Mutating a nanobody against a bacterial YCII-related domain

The target is a bacterial YCII-related domain-containing protein, and the sequence used here may be just one domain of it. The site is a stretch of helix together with the loop and the start of the strand that follow it. The binder is a nanobody (VHH). All structures and binding effects here come from computation, not measurement.

Target: MNEYALIMRHEDGTKIASPEQMQIWMKQTMDWIGSIAAQNKFVSGTGLPFDDALVVHSNNMVTNGPFGEIKETIGGFVIVKAESAHEAAEFAKGCPVLQGEGNTMEVRRIAKNDGTHQKFKRPL

Starting nanobody: QVQLVESGGGLVQAGGSLRLSCVVSGSISDNIVMGWYRQAPGKQRELVAAITSSGTEYYVDSVKGRFTISKDNAKKTVYLQMNSLKPEDTADYFCNLRNILNPREQVWGQGTQVTVSS

The two are predicted to dock like this:
């Protein structure tokens, strides 16, 4: 059993939707997370709002964020338990973010605690 | 404080039916999963079925088509209807409530015994 990050990439929903539509999307996302949690395979997750975001560059320059072009910006992520990236991808297919054309869910395995990541596994 | 009280267990012959109830007392947040788990003697506790606050249901393969989870929000009660019972369904059955966003924040009931005789 491994842990996988399911990374949501989309545009800023506050710029394309009413507050009511945003509530609908939030409810659908919570229902999706709940379906994974019902299988006892949800670990954690969070949204990453597009406001109050910056990018720090290697030349110490700071520019307005978030990083990335429209629909390539990370808008949030969840962490799930799965036996493989393919199983984790099956979970990702249910995410409401994929209702938007061009949006993606990126599946990434979280590094195992092999002595290089000493005991810190979860955000608070 | 949230508390869970199970009822409805007992002795039944193979092929029979039972309906378990789990009554929730206290304040409940909107973003929860409720589930039934079971533990046979000498075995680990295992998930049987779960239902989200929105009504999404999950069943393990061994009970699909035989067991049905449901809820009554007005009575703050979750049910497990168990049909076509088999001796291998014999276990202590536990109700569980978890916060979806903080799954470690969970509550267990004390359990109800189900015994299926051949």

Numbering is sequential along each chain and follows no antibody scheme. All mutations are in the binder, and each mutant is built on and compared with the baseline, the best design so far.

At the start, N31 and V33 of the binder's CDR1 rest against the target helix. From CDR2, A50, T52 and Y58 pack on the same helix and S54 hydrogen-bonds to target D31, while framework L47 touches target Q39. CDR3 adds hydrogen bonds from R98 and nonpolar contacts from I100, L101 and P103.

The first mutant, A50I, seems to hurt predicted binding badly. Binder A50 packs on target A38, one methyl side chain against another, whereas the isoleucine mutant has no reliable pose. Such a close approach probably leaves no room for a branched side chain.

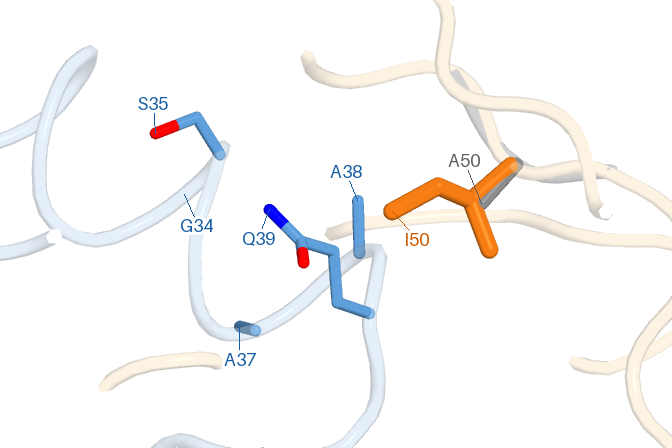
A50I laid onto the earlier pose near target G34, S35, A37, A38 and Q39, with the old side chain gray, the new one orange and target residues blue. In every panel, a dashed line is a polar contact in that particular model; the text goes by what most predictions agree on, which may be fewer bonds.

With I100E, affinity is expected to fall sharply. Binder I100 lies on target I33 and G34, and with glutamate the complex can no longer be modeled with confidence. Glycine leaves a flat patch on the helix that suits a hydrocarbon side chain, and burying a carboxylate there would likely be costly.

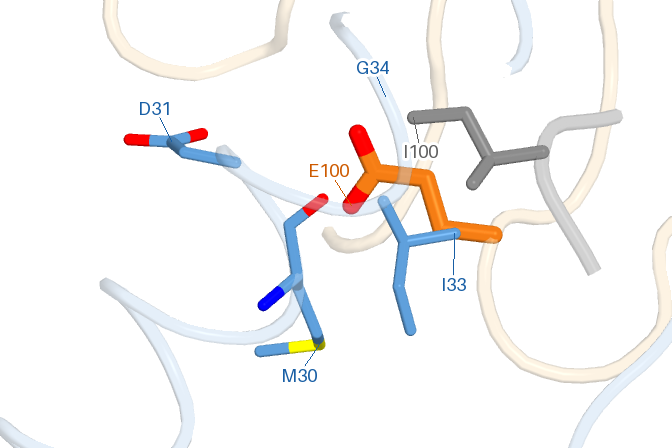
I100E near target M30, D31, I33 and G34.

Binding is next computed for N31V, which weakens it. Binder N31 packs on target M30, and the valine mutant gives no dependable pose. Valine might seem a natural partner for methionine, but its branching close to the backbone may fit this part of CDR1 poorly.

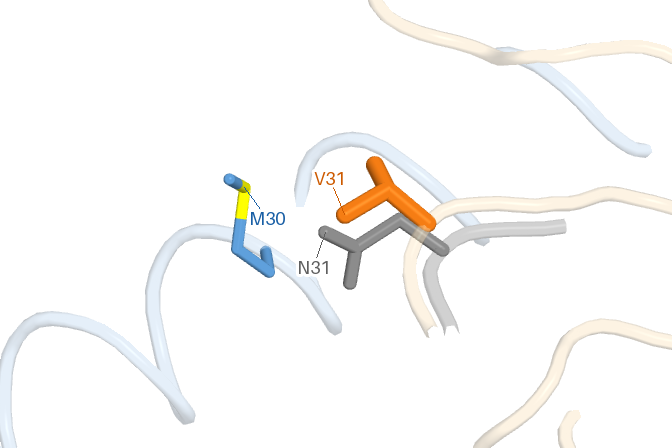
N31V beside target M30.

The next model is Y58L/R104G, and it appears to leave binding about the same. Binder Y58 packs on target A38 and Q39, while leucine touches S35 instead. CDR3 position 104 has no steady contact before or after.

Elsewhere, binder N31 loses target M30, and binder V33 loses target A37 and A38. In exchange, binder Y37 hydrogen-bonds to the backbone of target A38, T52 hydrogen-bonds to target D31, and R98 packs on target A37. Gains and losses may roughly cancel, though the two mutations cannot be judged separately. The baseline stays.

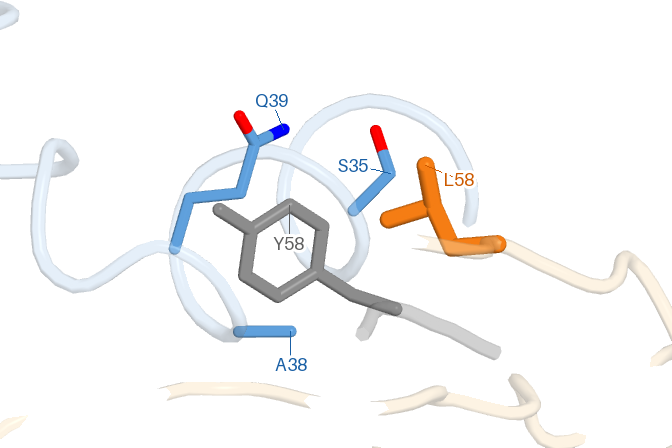
Y58L near target S35, A38 and Q39.

The E105D mutant looks like a better binder than the baseline in the prediction. Neither acid at this CDR3 position makes a steady contact with the target, but binder L101 now packs on target F42. The shorter side chain may help indirectly by adjusting how the loop sits. E105D is carried forward.

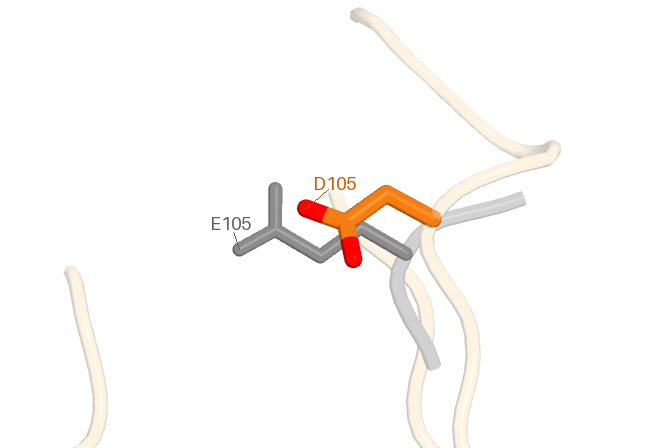
E105D, with no target residue close enough to be drawn.

Y58R/P103F, summed up briefly, is predicted to be much worse. In the baseline, binder Y58 covers target A38 and Q39, and P103 sits on target F42 and V43. The mutant has no trustworthy pose. Arginine brings charge to a packing position, and phenylalanine replaces a compact, rigid residue with a bulky one, so either or both could be responsible.

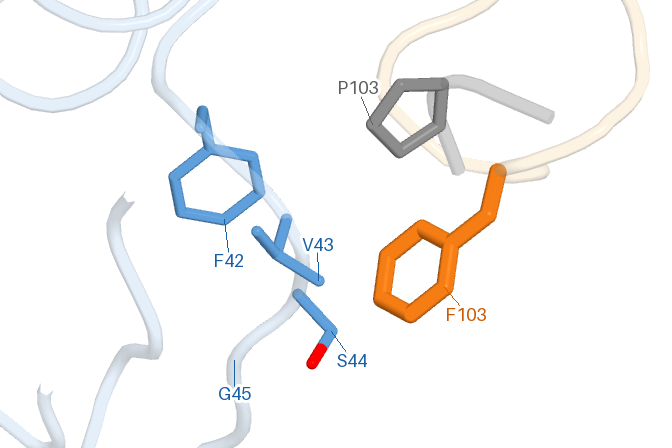
P103F laid onto the earlier pose near target F42, V43, S44 and G45.

N31E/M34V seems to help predicted binding. Binder E31 packs on target M30 as the asparagine did, and binder position 34 has no steady contact as either methionine or valine. Glutamate's methylenes can lie along methionine with the charge left in solvent, and valine might alter the support beneath CDR1. The contacts do not show which change matters, and both join the baseline.

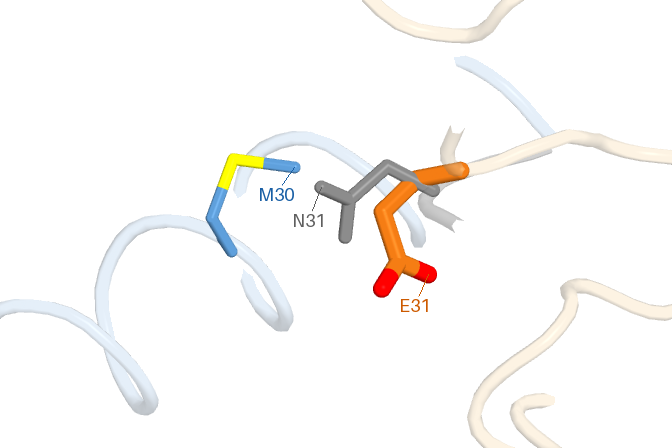
N31E beside target M30.

With T56S, modeled affinity decreases. T56, in the binder's CDR2, packs on target S35, whereas serine loses that contact and only grazes target D31. Serine keeps the hydroxyl but lacks the methyl group, which suggests that the nonpolar part of threonine is what counts here.

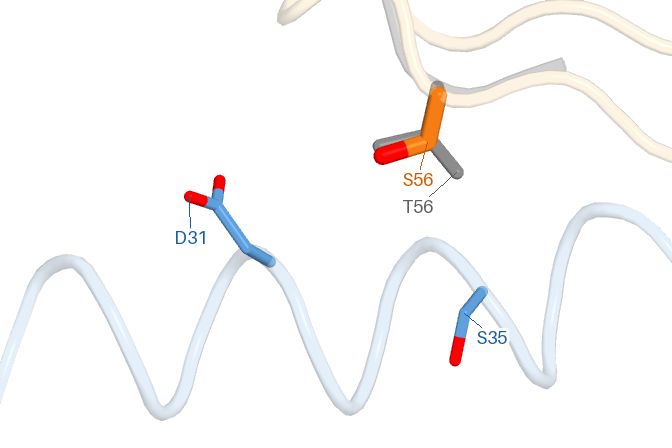
T56S near target D31 and S35.

Binding is then computed for Y58F, which weakens it greatly. Binder Y58 packs on target A38 and Q39, but phenylalanine has no steady contact, and the interface shifts. Binder V33 moves from target A37 and A38 to G34, and binder A50 loses target A38. New contacts to A38, a backbone hydrogen bond from binder Y37 and packing from L47, evidently do not compensate.

The tyrosine hydroxyl may help hold the ring in place. It cannot be called essential, since the earlier mutant with leucine here found another contact and held level, albeit alongside R104G and on a different baseline.

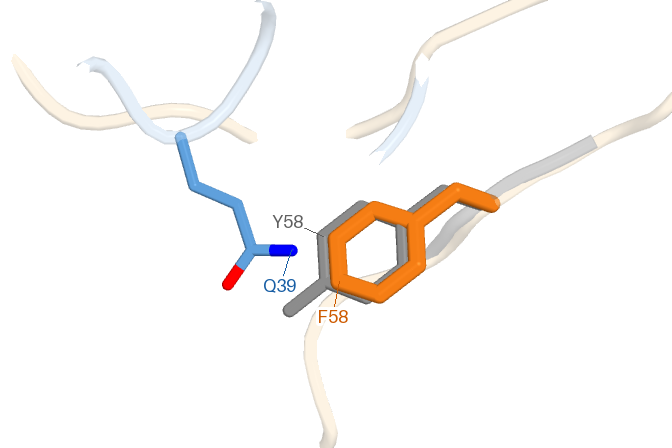
Y58F near target Q39, with the old binder laid onto the new pose.

Modeled next is L101Y, and it appears to impair binding severely. Binder L101 bridges target M30, I33 and F42, a hydrophobic patch spanning helix and loop. Tyrosine keeps I33 and F42 but loses M30. A flat ring with a polar tip probably fits among the three less well than leucine does.

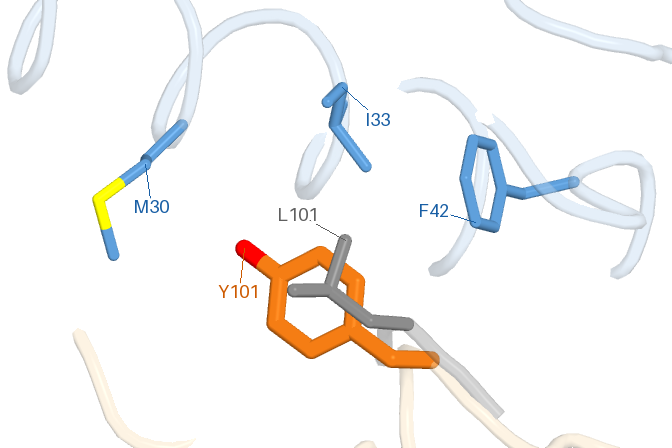
L101Y near target M30, I33 and F42.

The E31Y mutant looks like a worse binder than the baseline in the model. Binder Y31 still packs on target M30, as glutamate does, but binder L101 loses target F42. Since L101 also leans on M30, the larger ring may disturb its placement.

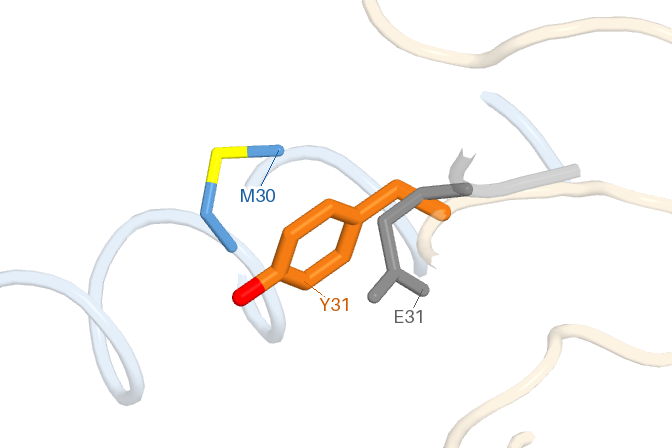
E31Y beside target M30.

In a word, the prediction for T56I is better. Binder T56 packs on target S35, and isoleucine keeps that contact while also reaching target D31. Serine, threonine and isoleucine now rank in order of nonpolar size, which suggests that hydrocarbon is useful here even against polar target residues. T56I enters the baseline.

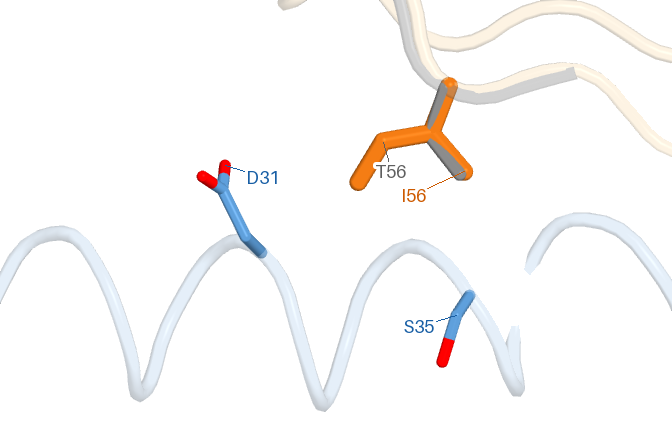
T56I near target D31 and S35.

A50F/I100Y seems to hurt predicted binding heavily. In the baseline, binder A50 meets target A38, and I100 covers target I33, G34 and A37. With two aromatic rings in their place, no convincing pose emerges. Crowding against the helix is plausible and agrees with A50I, but neither mutation is tested alone.

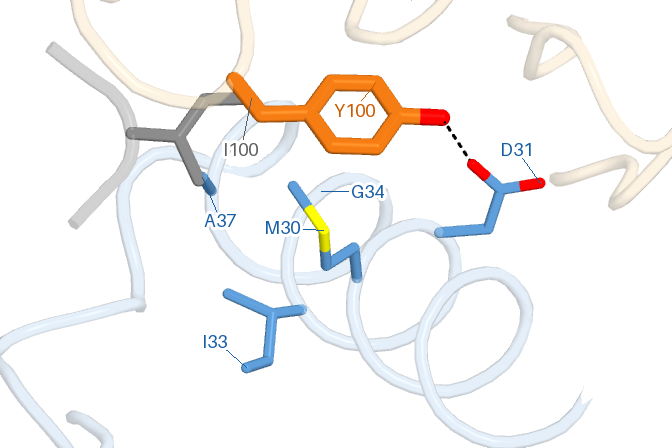
I100Y near target M30, D31, I33, G34 and A37.

With E31H/T52Q, affinity is expected to drop steeply. Binder H31 keeps the contact with target M30. Binder Q52 packs on target G34, as threonine does, and adds a hydrogen bond to the backbone of target D31. However, binder S54 loses its hydrogen bond to target D31, and I56 comes off target S35. The longer glutamine may displace its CDR2 neighbors, though the histidine could share the blame.

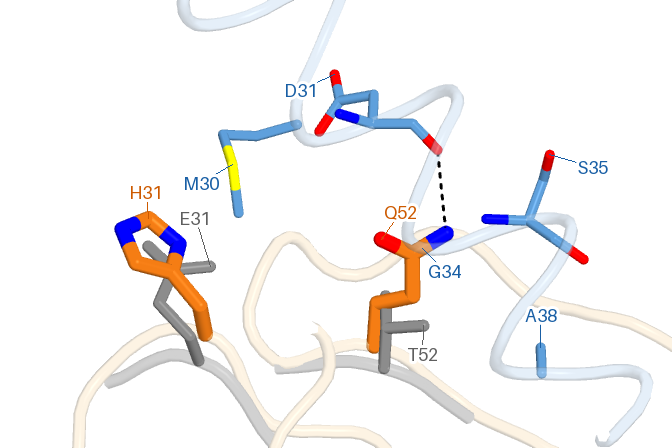
T52Q and E31H near target M30, D31, G34, S35 and A38.

Binding is computed for P103I, which weakens it markedly. Binder P103 packs on target F42 and V43, and isoleucine only brushes them. Binder I100 also loses target G34, and L101 loses target I33 and F42. Proline's constrained backbone probably shapes CDR3 so that all three residues reach the target, something a hydrophobic side chain alone does not supply.

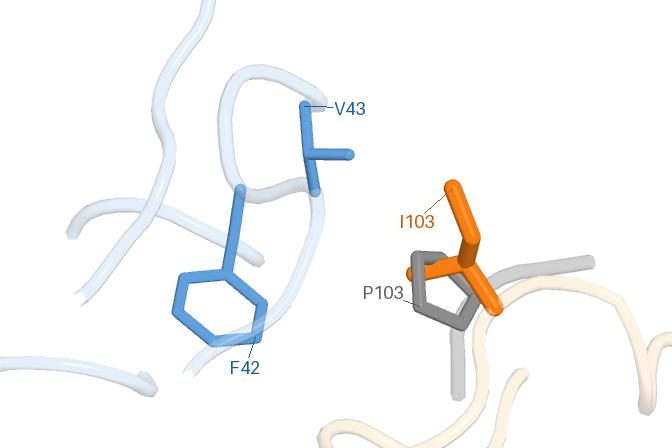
P103I near target F42 and V43.

The model of A50I/R98K appears to bind far less well. In the baseline, binder A50 packs on target A38, while R98 hydrogen-bonds to the backbone of target A37 and both bonds to and packs on target N40. The mutant has no reliable pose. Lysine keeps the charge but lacks arginine's broad, planar set of hydrogen-bond donors. Still, A50I alone was very damaging on the starting design, so this says little about R98K itself.

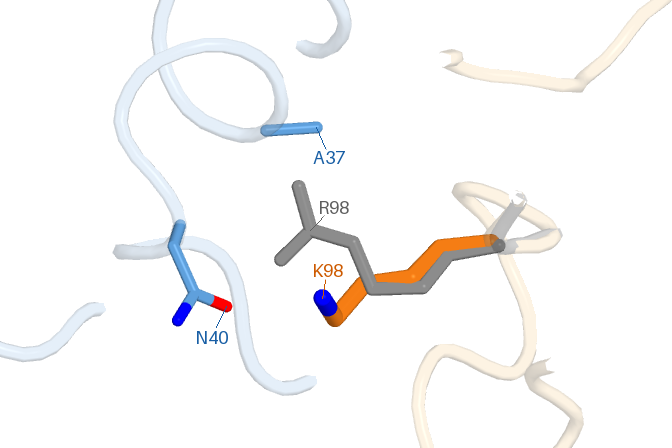
R98K laid onto the earlier pose near target A37 and N40.

The best design overall is N31E/M34V/T56I/E105D. It is predicted to bind far better than the starting nanobody, and its modeled interface is moderately confident.

Final nanobody: QVQLVESGGGLVQAGGSLRLSCVVSGSISDEIVVGWYRQAPGKQRELVAAITSSGIEYYVDSVKGRFTISKDNAKKTVYLQMNSLKPEDTADYFCNLRNILNPRDQVWGQGTQVTVSS

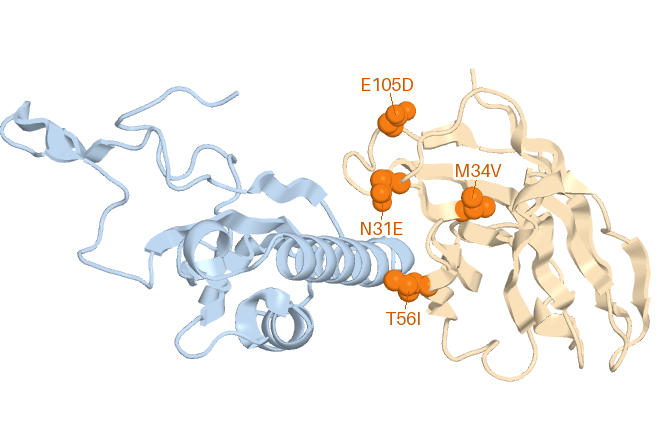
The final complex, with the target pale blue, the binder pale orange and the side chains that differ from the start as orange spheres.

For this target, the predictions favor a close, largely nonpolar fit along the helix and onto F42 and V43. In the binder's CDR3, that means aliphatic I100 over target I33, G34 and A37, leucine at 101 among target M30, I33 and F42, and proline at 103. In CDR2, it means a small A50 against target A38, isoleucine at 56 over target D31 and S35, and tyrosine at 58 as the safest choice beside target A38 and Q39.

The final model's hydrogen bonds run from binder S54 to target D31 and from R98 to target A37 and N40. These residues look worth keeping, along with the compact T52, though none is tested alone. Binder E31 with V34 is favored as a pair, and D105 helps without a steady contact of its own.

The predictions disfavor bulk at binder position 50, an acid at 100, tyrosine at 101, isoleucine at 103, serine at 56, phenylalanine at 58, and valine or tyrosine at 31. Added hydrophobic surface appears to pay only where it extends a contact without unseating its neighbors.